User: The target is TsaB, the dimerization subunit of a tRNA threonylcarbamoyltransferase complex from Bacteria division Kazan-3B-28. Where does this 65-residue minibinder sit on it?

Target: MAEQKYILAIDTIEANTGIGLIRESKTKIVTWVSERNQSKELLPRIDRLLRAAKVKPERLKWVAVNLGPGSFTGLRIGLSIANAFGYALKIPVVGKSNLTGTVKERVKQLLTLKSKTTKFKPALPAYGRPPRITKPKPKTYC

Starting binder: DNKEFLELLILLFERLEKYADNPKVDKLFEKFLRDLEKNSGGGIKAFIKIMRKFIEEIDEEIEKQ

The predicted pose of the binder on its target:
Amino acid sequence: MAEQKYILAIDTIEANTGIGLIRESKTKIVTWVSERNQSKELLPRIDRLLRAAKVKPERLKWVAVNLGPGSFTGLRIGLSIANAFGYALKIPVVGKSNLTGTVKERVKQLLTLKSKTTKFKPALPAYGRPPRITKPKPKTYC
Amino acid sequence: DNKEFLELLILLFERLEKYADNPKVDKLFEKFLRDLEKNSGGGIKAFIKIMRKFIEEIDEEIEKQ
Repeated sequence: MAEQKYILAIDTIEANTGIGLIRESKTKIVTWVSERNQSKELLPRIDRLLRAAKVKPERLKWVAVNLGPGSFTGLRIGLSIANAFGYALKIPVVGKSNLTGTVKERVKQLLTLKSKTTKFKPALPAYGRPPRITKPKPKTYC
Repeated sequence: DNKEFLELLILLFERLEKYADNPKVDKLFEKFLRDLEKNSGGGIKAFIKIMRKFIEEIDEEIEKQ
């Protein structure tokens, strides 16, 4: 059996942002602090990660994404990119919520996820709290 | 096709960042995800249609305000 695991992981639940790639059991993780321009930074950093690892996007088997809870803006950007990759490449998007630890530790956990299907199905956010009219404050899970 | 996909994706991200605190945009985002699920077999052109529709819905909602 070929053990060519090509998995892209995305964690955008807070300002500390992370992506990871597994290639044949080798792991590469990139983290940074992102604030207002998460979308402008995330795509180029994913492209750079894939190019540095010499992995074409068509080689990806699935995309793993942090489902939250966390920043509403960050979750939507990360989910949108993950679902865009899954949809365009016709690969699964797998998600996990309530991951703990630093962004690097959460990305490592995302890279261990396995898809039970080969079909694309969009990942949905796990906001973790009831909806409110007032803006949620970042606190206990930072 | 690929150019349009990338252009729409950039426009989508700009709306999500710009209107991050808008609860009606939150509801539209949830609808967008469900539209993706309903059309999961459609390919890149179907995704483009879903993205364009989502962007138009956001812009229409913002114009009402």

Reply: It covers the target helix carrying R76, S80, A84 and Y87, reaching target S39 on one side and the loop from F120 to Y127 on the other. All structures and outcomes here are model predictions, not experimental findings. Each step alters the parent, meaning the best design so far.

User: What do the binder swaps F29Y and E37D do?

Reply: They are predicted to be harmless but bring no gain, so the parent stays. In binder helix 2, Y29 still packs against target R76, adding hydrogen bonds to its backbone and to target S80. The shorter D37 still meets target P122.

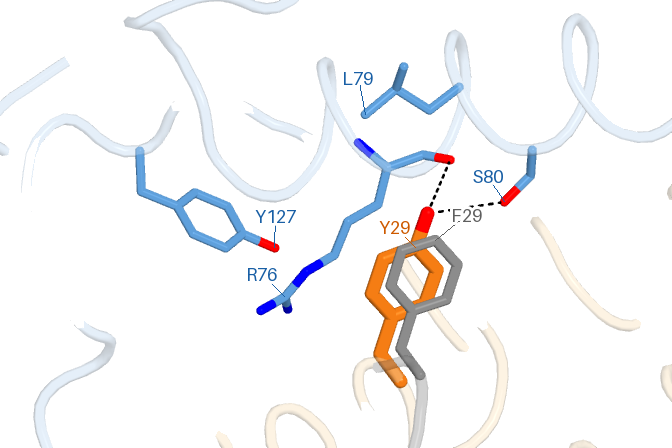
F29Y near target R76 and S80, with the old side chain gray, the new one orange and target residues blue. Each close-up shows one of several predicted models, with close polar atoms joined by dashes; only those that persist from model to model count as bonds in the text.

User: And F13Y, A20R and L36Y?

Reply: The calculation strongly disfavors them, and finds no reliable placement. In the parent, binder F13 lies against target S39, S80 and I81, A20 against target T73, and L36 against target Y87 and P122. Larger, more polar replacements may fit poorly.

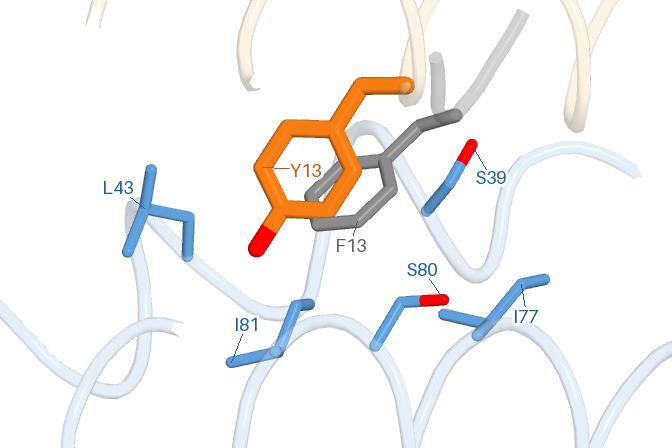
F13Y beside target S39, S80 and I81.

User: What about A20G with L36Y?

Reply: This pair is less likely to bind, by the model, and its placement is uncertain. Glycine removes the methyl that touches target T73, while tyrosine may crowd target Y87. Either could be responsible.

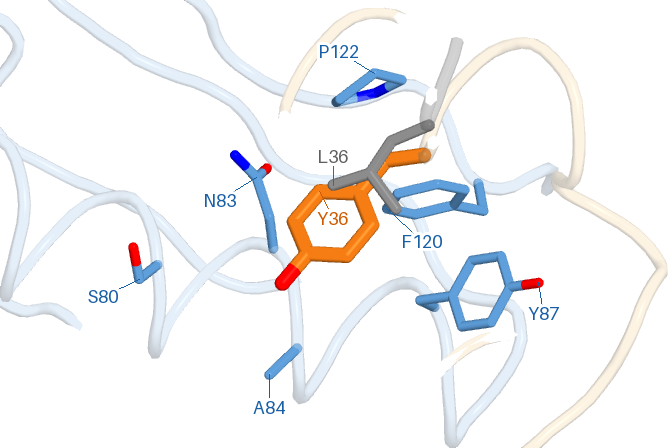
L36Y near target Y87 and P122.

User: How do L12F, L36A and E37R fare?

Reply: They are predicted to be harmful, with no dependable structure to inspect. Binder L12 only grazes target S80 in the parent. Alanine may give up packing against target Y87, and arginine reverses a charge near target K121.

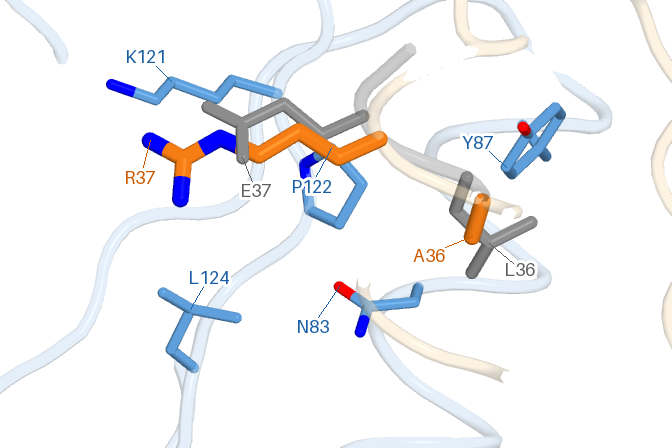
E37R and L36A near target Y87, K121 and P122.

User: What about F13L, A20P and F29W?

Reply: The calculation strongly favors this set, which becomes the parent. Binder L13 trades target S80 for I77, P20 only brushes target T73, and the broader W29 reaches target L79 as well as R76. Binder E17 gains a hydrogen bond to the target N37 backbone, and binder G43 one to target Y87. Better nonpolar fit is plausible, but no swap is isolated.

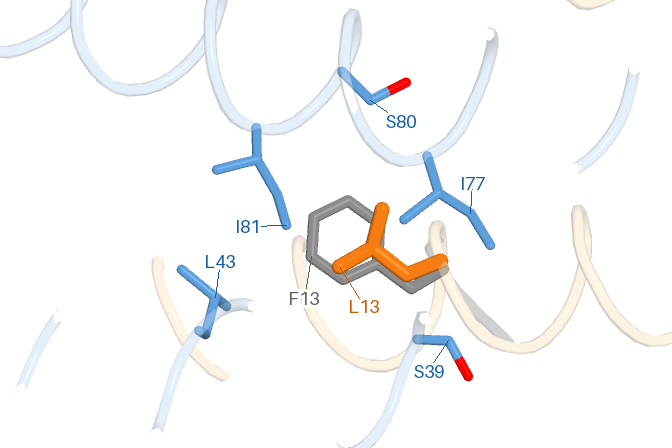
F13L among target S39, I77 and I81.

User: And L9E?

Reply: It is predicted to be harmful. In binder helix 1, leucine's packing against target L43 and A84 gives way to a hydrogen bond with target S80, probably poor compensation for placing a charge on a greasy patch.

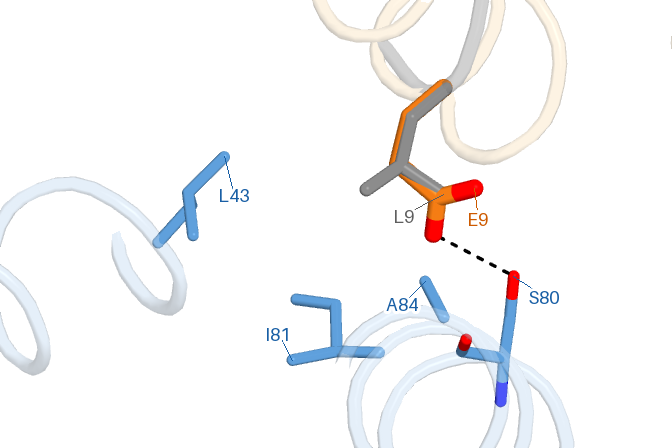
L9E near target L43, S80 and A84.

User: What does F32M do?

Reply: It is about as likely to bind, by the model, so the parent stands. Binder F32 only skims target S80 and methionine makes no lasting contact, suggesting a peripheral position.

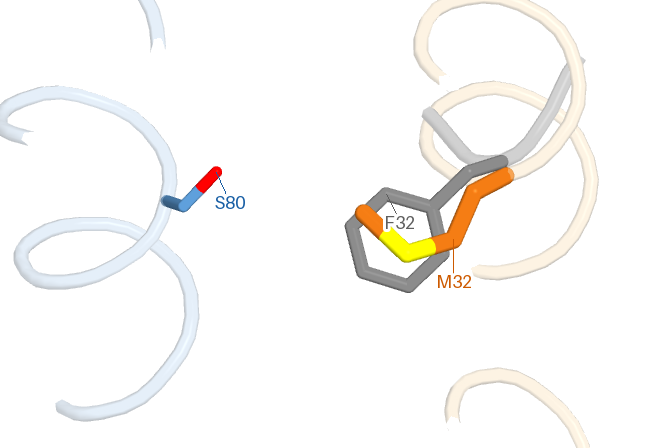
F32M beside target S80.

User: How about F5V with L13Y?

Reply: They are predicted to be very harmful, leaving no trustworthy pose. Valine may fall short of target A84 and A88, which binder F5 covers, while tyrosine brings bulk and a hydroxyl to where leucine meets target I77 and I81.

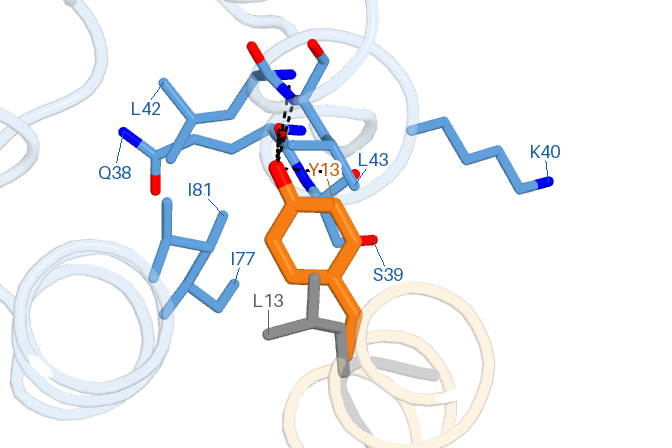
L13Y near target S39, I77 and I81.

User: And W29M, L33G and F47N?

Reply: That design is far less likely to bind, by the model, and cannot be placed reliably. The swaps shrink side chains resting on target L79, L124 and Y87, respectively. Glycine may also loosen binder helix 2.

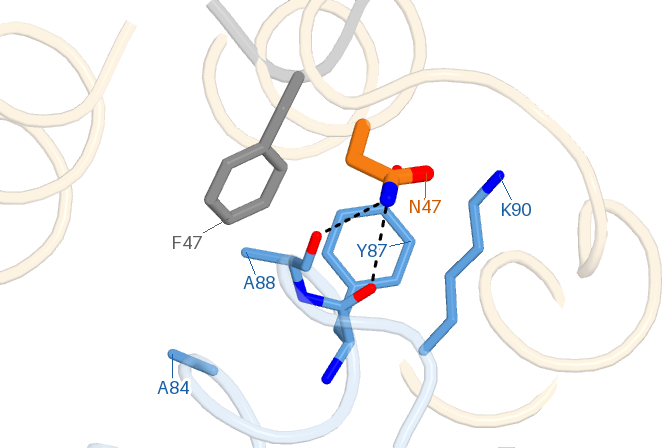
F47N near target A84 and Y87.

User: What about L33F alone?

Reply: It is strongly disfavored by the calculation. Leucine touches target L124, and the ring adds target R76, L79 and P125. However, binder L13 loses target S39, and binder E37 its salt bridge to target K121. The bulk may push the binder out of position.

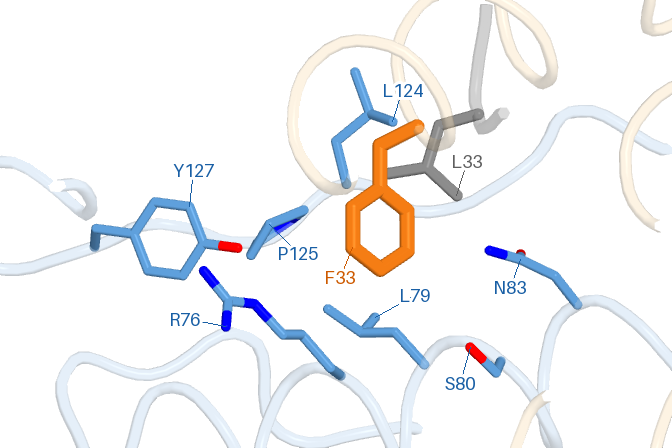
L33F among target R76, L79, L124 and P125.

User: And L9P?

Reply: The swap is predicted to be very harmful, and no clear pose emerges. Proline lacks the backbone hydrogen that helices use, so it probably distorts helix 1 where leucine meets target L43 and A84.

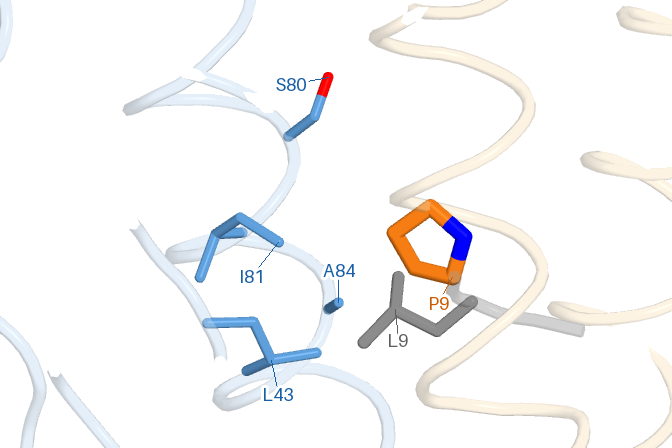
L9P near target L43 and A84.

User: What happens with L13K?

Reply: Binding becomes far less likely, by the model. Lysine leaves target I81 and hydrogen bonds to the target R36 backbone, while binder E17 loses hydrogen bonds to target N37, Q38 and S39. The new contact seems to come at that network's expense.

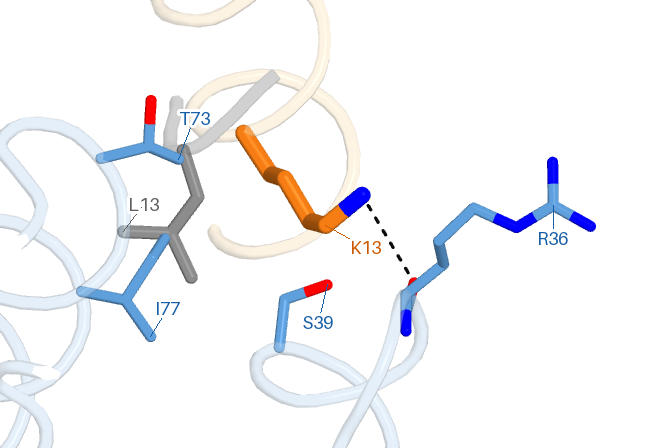
L13K near target R36, S39 and I77, with the old binder laid onto the new pose.

User: How about E17Y with F47K?

Reply: The calculation strongly disfavors them, giving no credible placement. Tyrosine presumably cannot replace a carboxylate gripping the backbone of target N37 to S39, but lysine also brings charge beside target A84 and Y87, so the cause is unresolved.

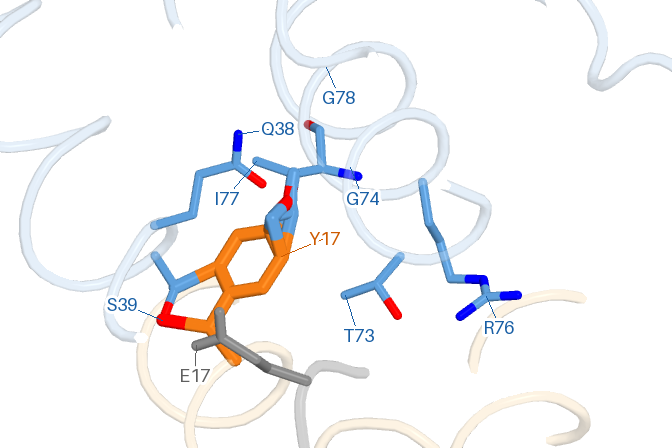
E17Y near target Q38, S39 and T73.

User: And D26H with S40A?

Reply: They are predicted to be helpful, and both carry forward. Binder position 26 exchanges a salt bridge to target R76 for packing and hydrogen bonds with both R76 and Y127. Binder E30 also bonds to target Y127, while A40 keeps serine's contact with target F120. The contacts point toward histidine, without isolating it.

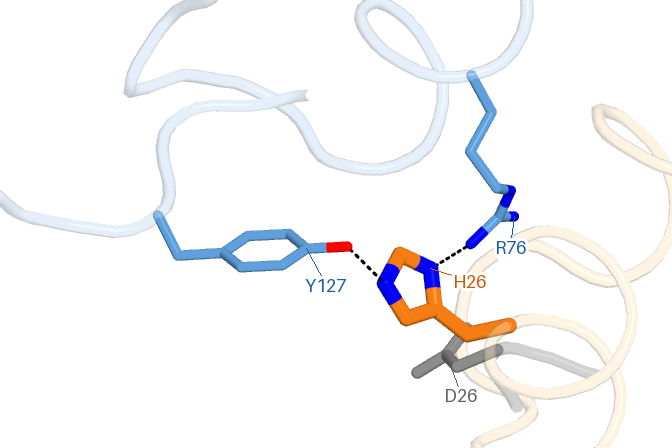
D26H beside target R76 and Y127.

User: What do H26D and W29F do?

Reply: These reversions are disfavored by the calculation. Aspartate restores the salt bridge but loses target Y127, and phenylalanine keeps target R76 while losing L79, P125 and the hydrogen bond to S80. Either loss could matter.

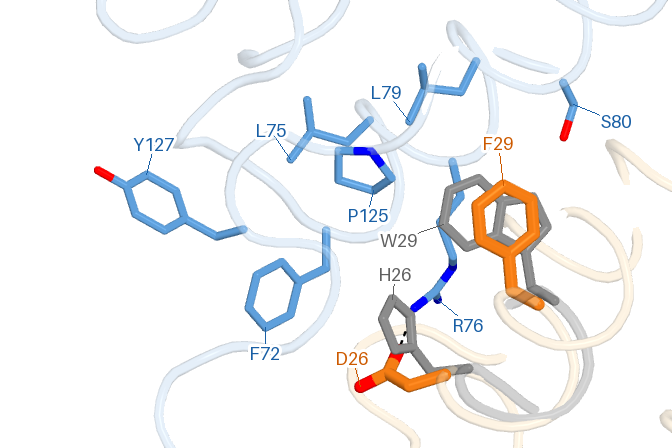
W29F and H26D near target R76, L79, S80 and Y127.

User: And L16F?

Reply: It is less likely to bind, by the model. Both residues make the same kinds of contact with target R76, so local contacts do not explain it. Binder L13 loses target S39 and binder E17 its bond to target N37, suggesting that the ring shifts helix 1.

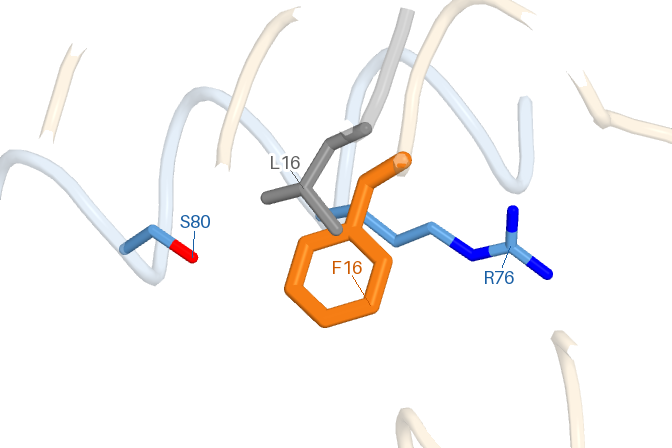
L16F beside target R76 and S80.

User: What about F47A?

Reply: It is favored by the calculation and becomes the parent. In binder helix 3, alanine keeps target Y87 and trades target A84 for A88. Binder F5 and L9 now reach target F85, although binder H26 loses target R76 and A40 loses target F120. Removing the ring may let helix 1 settle closer.

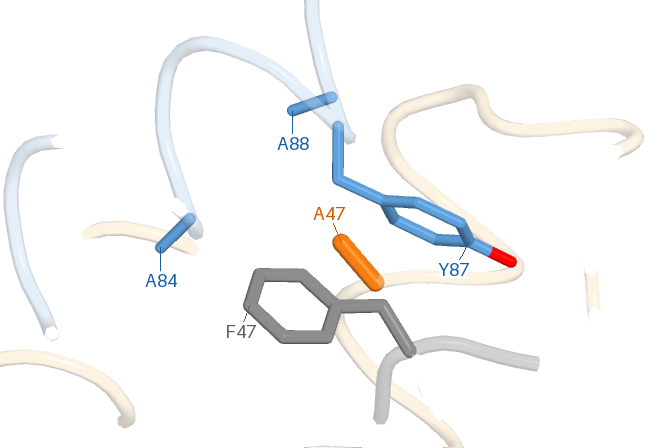
F47A near target A84, Y87 and A88.

User: And N2K?

Reply: It is predicted to be harmless, with no advantage, and is not kept. Asparagine hardly reaches target E58, whereas lysine forms a salt bridge there, perhaps too exposed to water to add much.

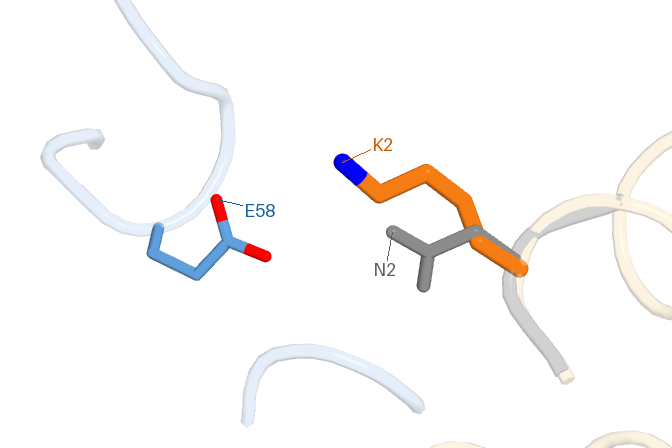
N2K beside target E58.

User: Which design is best overall?

Reply: The one carrying F13L, A20P, D26H, F29W, S40A and F47A. It is far more likely to bind than the start, by the model, and its interface is confidently predicted.

Final binder: DNKEFLELLILLLERLEKYPDNPKVHKLWEKFLRDLEKNAGGGIKAAIKIMRKFIEEIDEEIEKQ

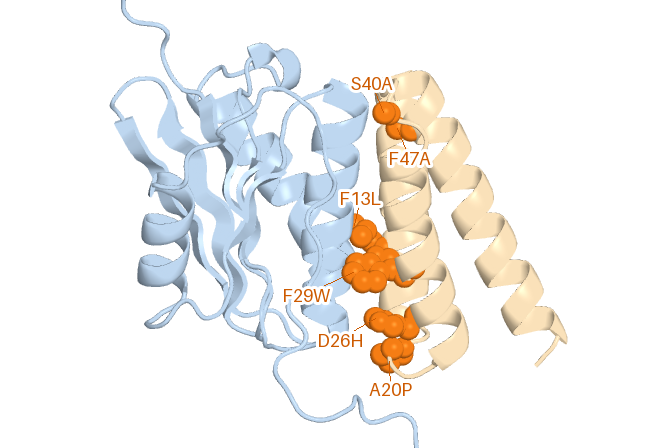
The final complex, with the target pale blue, the binder pale orange and side chains that differ from the start as orange spheres.

User: What does this target want from a binder?

Reply: The predictions favor nonpolar side chains at binder positions 5, 9 and 13, covering target L43, I77, I81, A84 and F85, with glutamate at 17 hydrogen bonding to the backbone of target N37 to S39. On binder helix 2, they favor tryptophan at 29 against target R76, L79 and S80, with histidine at 26 and glutamate at 30 bonding to target Y127. Leucine at binder position 36 and a small alanine at 47 pack against target Y87.

They disfavor charge at binder positions 9 and 13, proline at 9, and phenylalanine in place of leucine at 16 or 33. Tyrosine at 13 or 36 is also suspect, though it appears only alongside other swaps. An added polar contact or larger ring is not enough in itself: the favored designs preserve both the nonpolar patch and the hydrogen bonds of binder E17.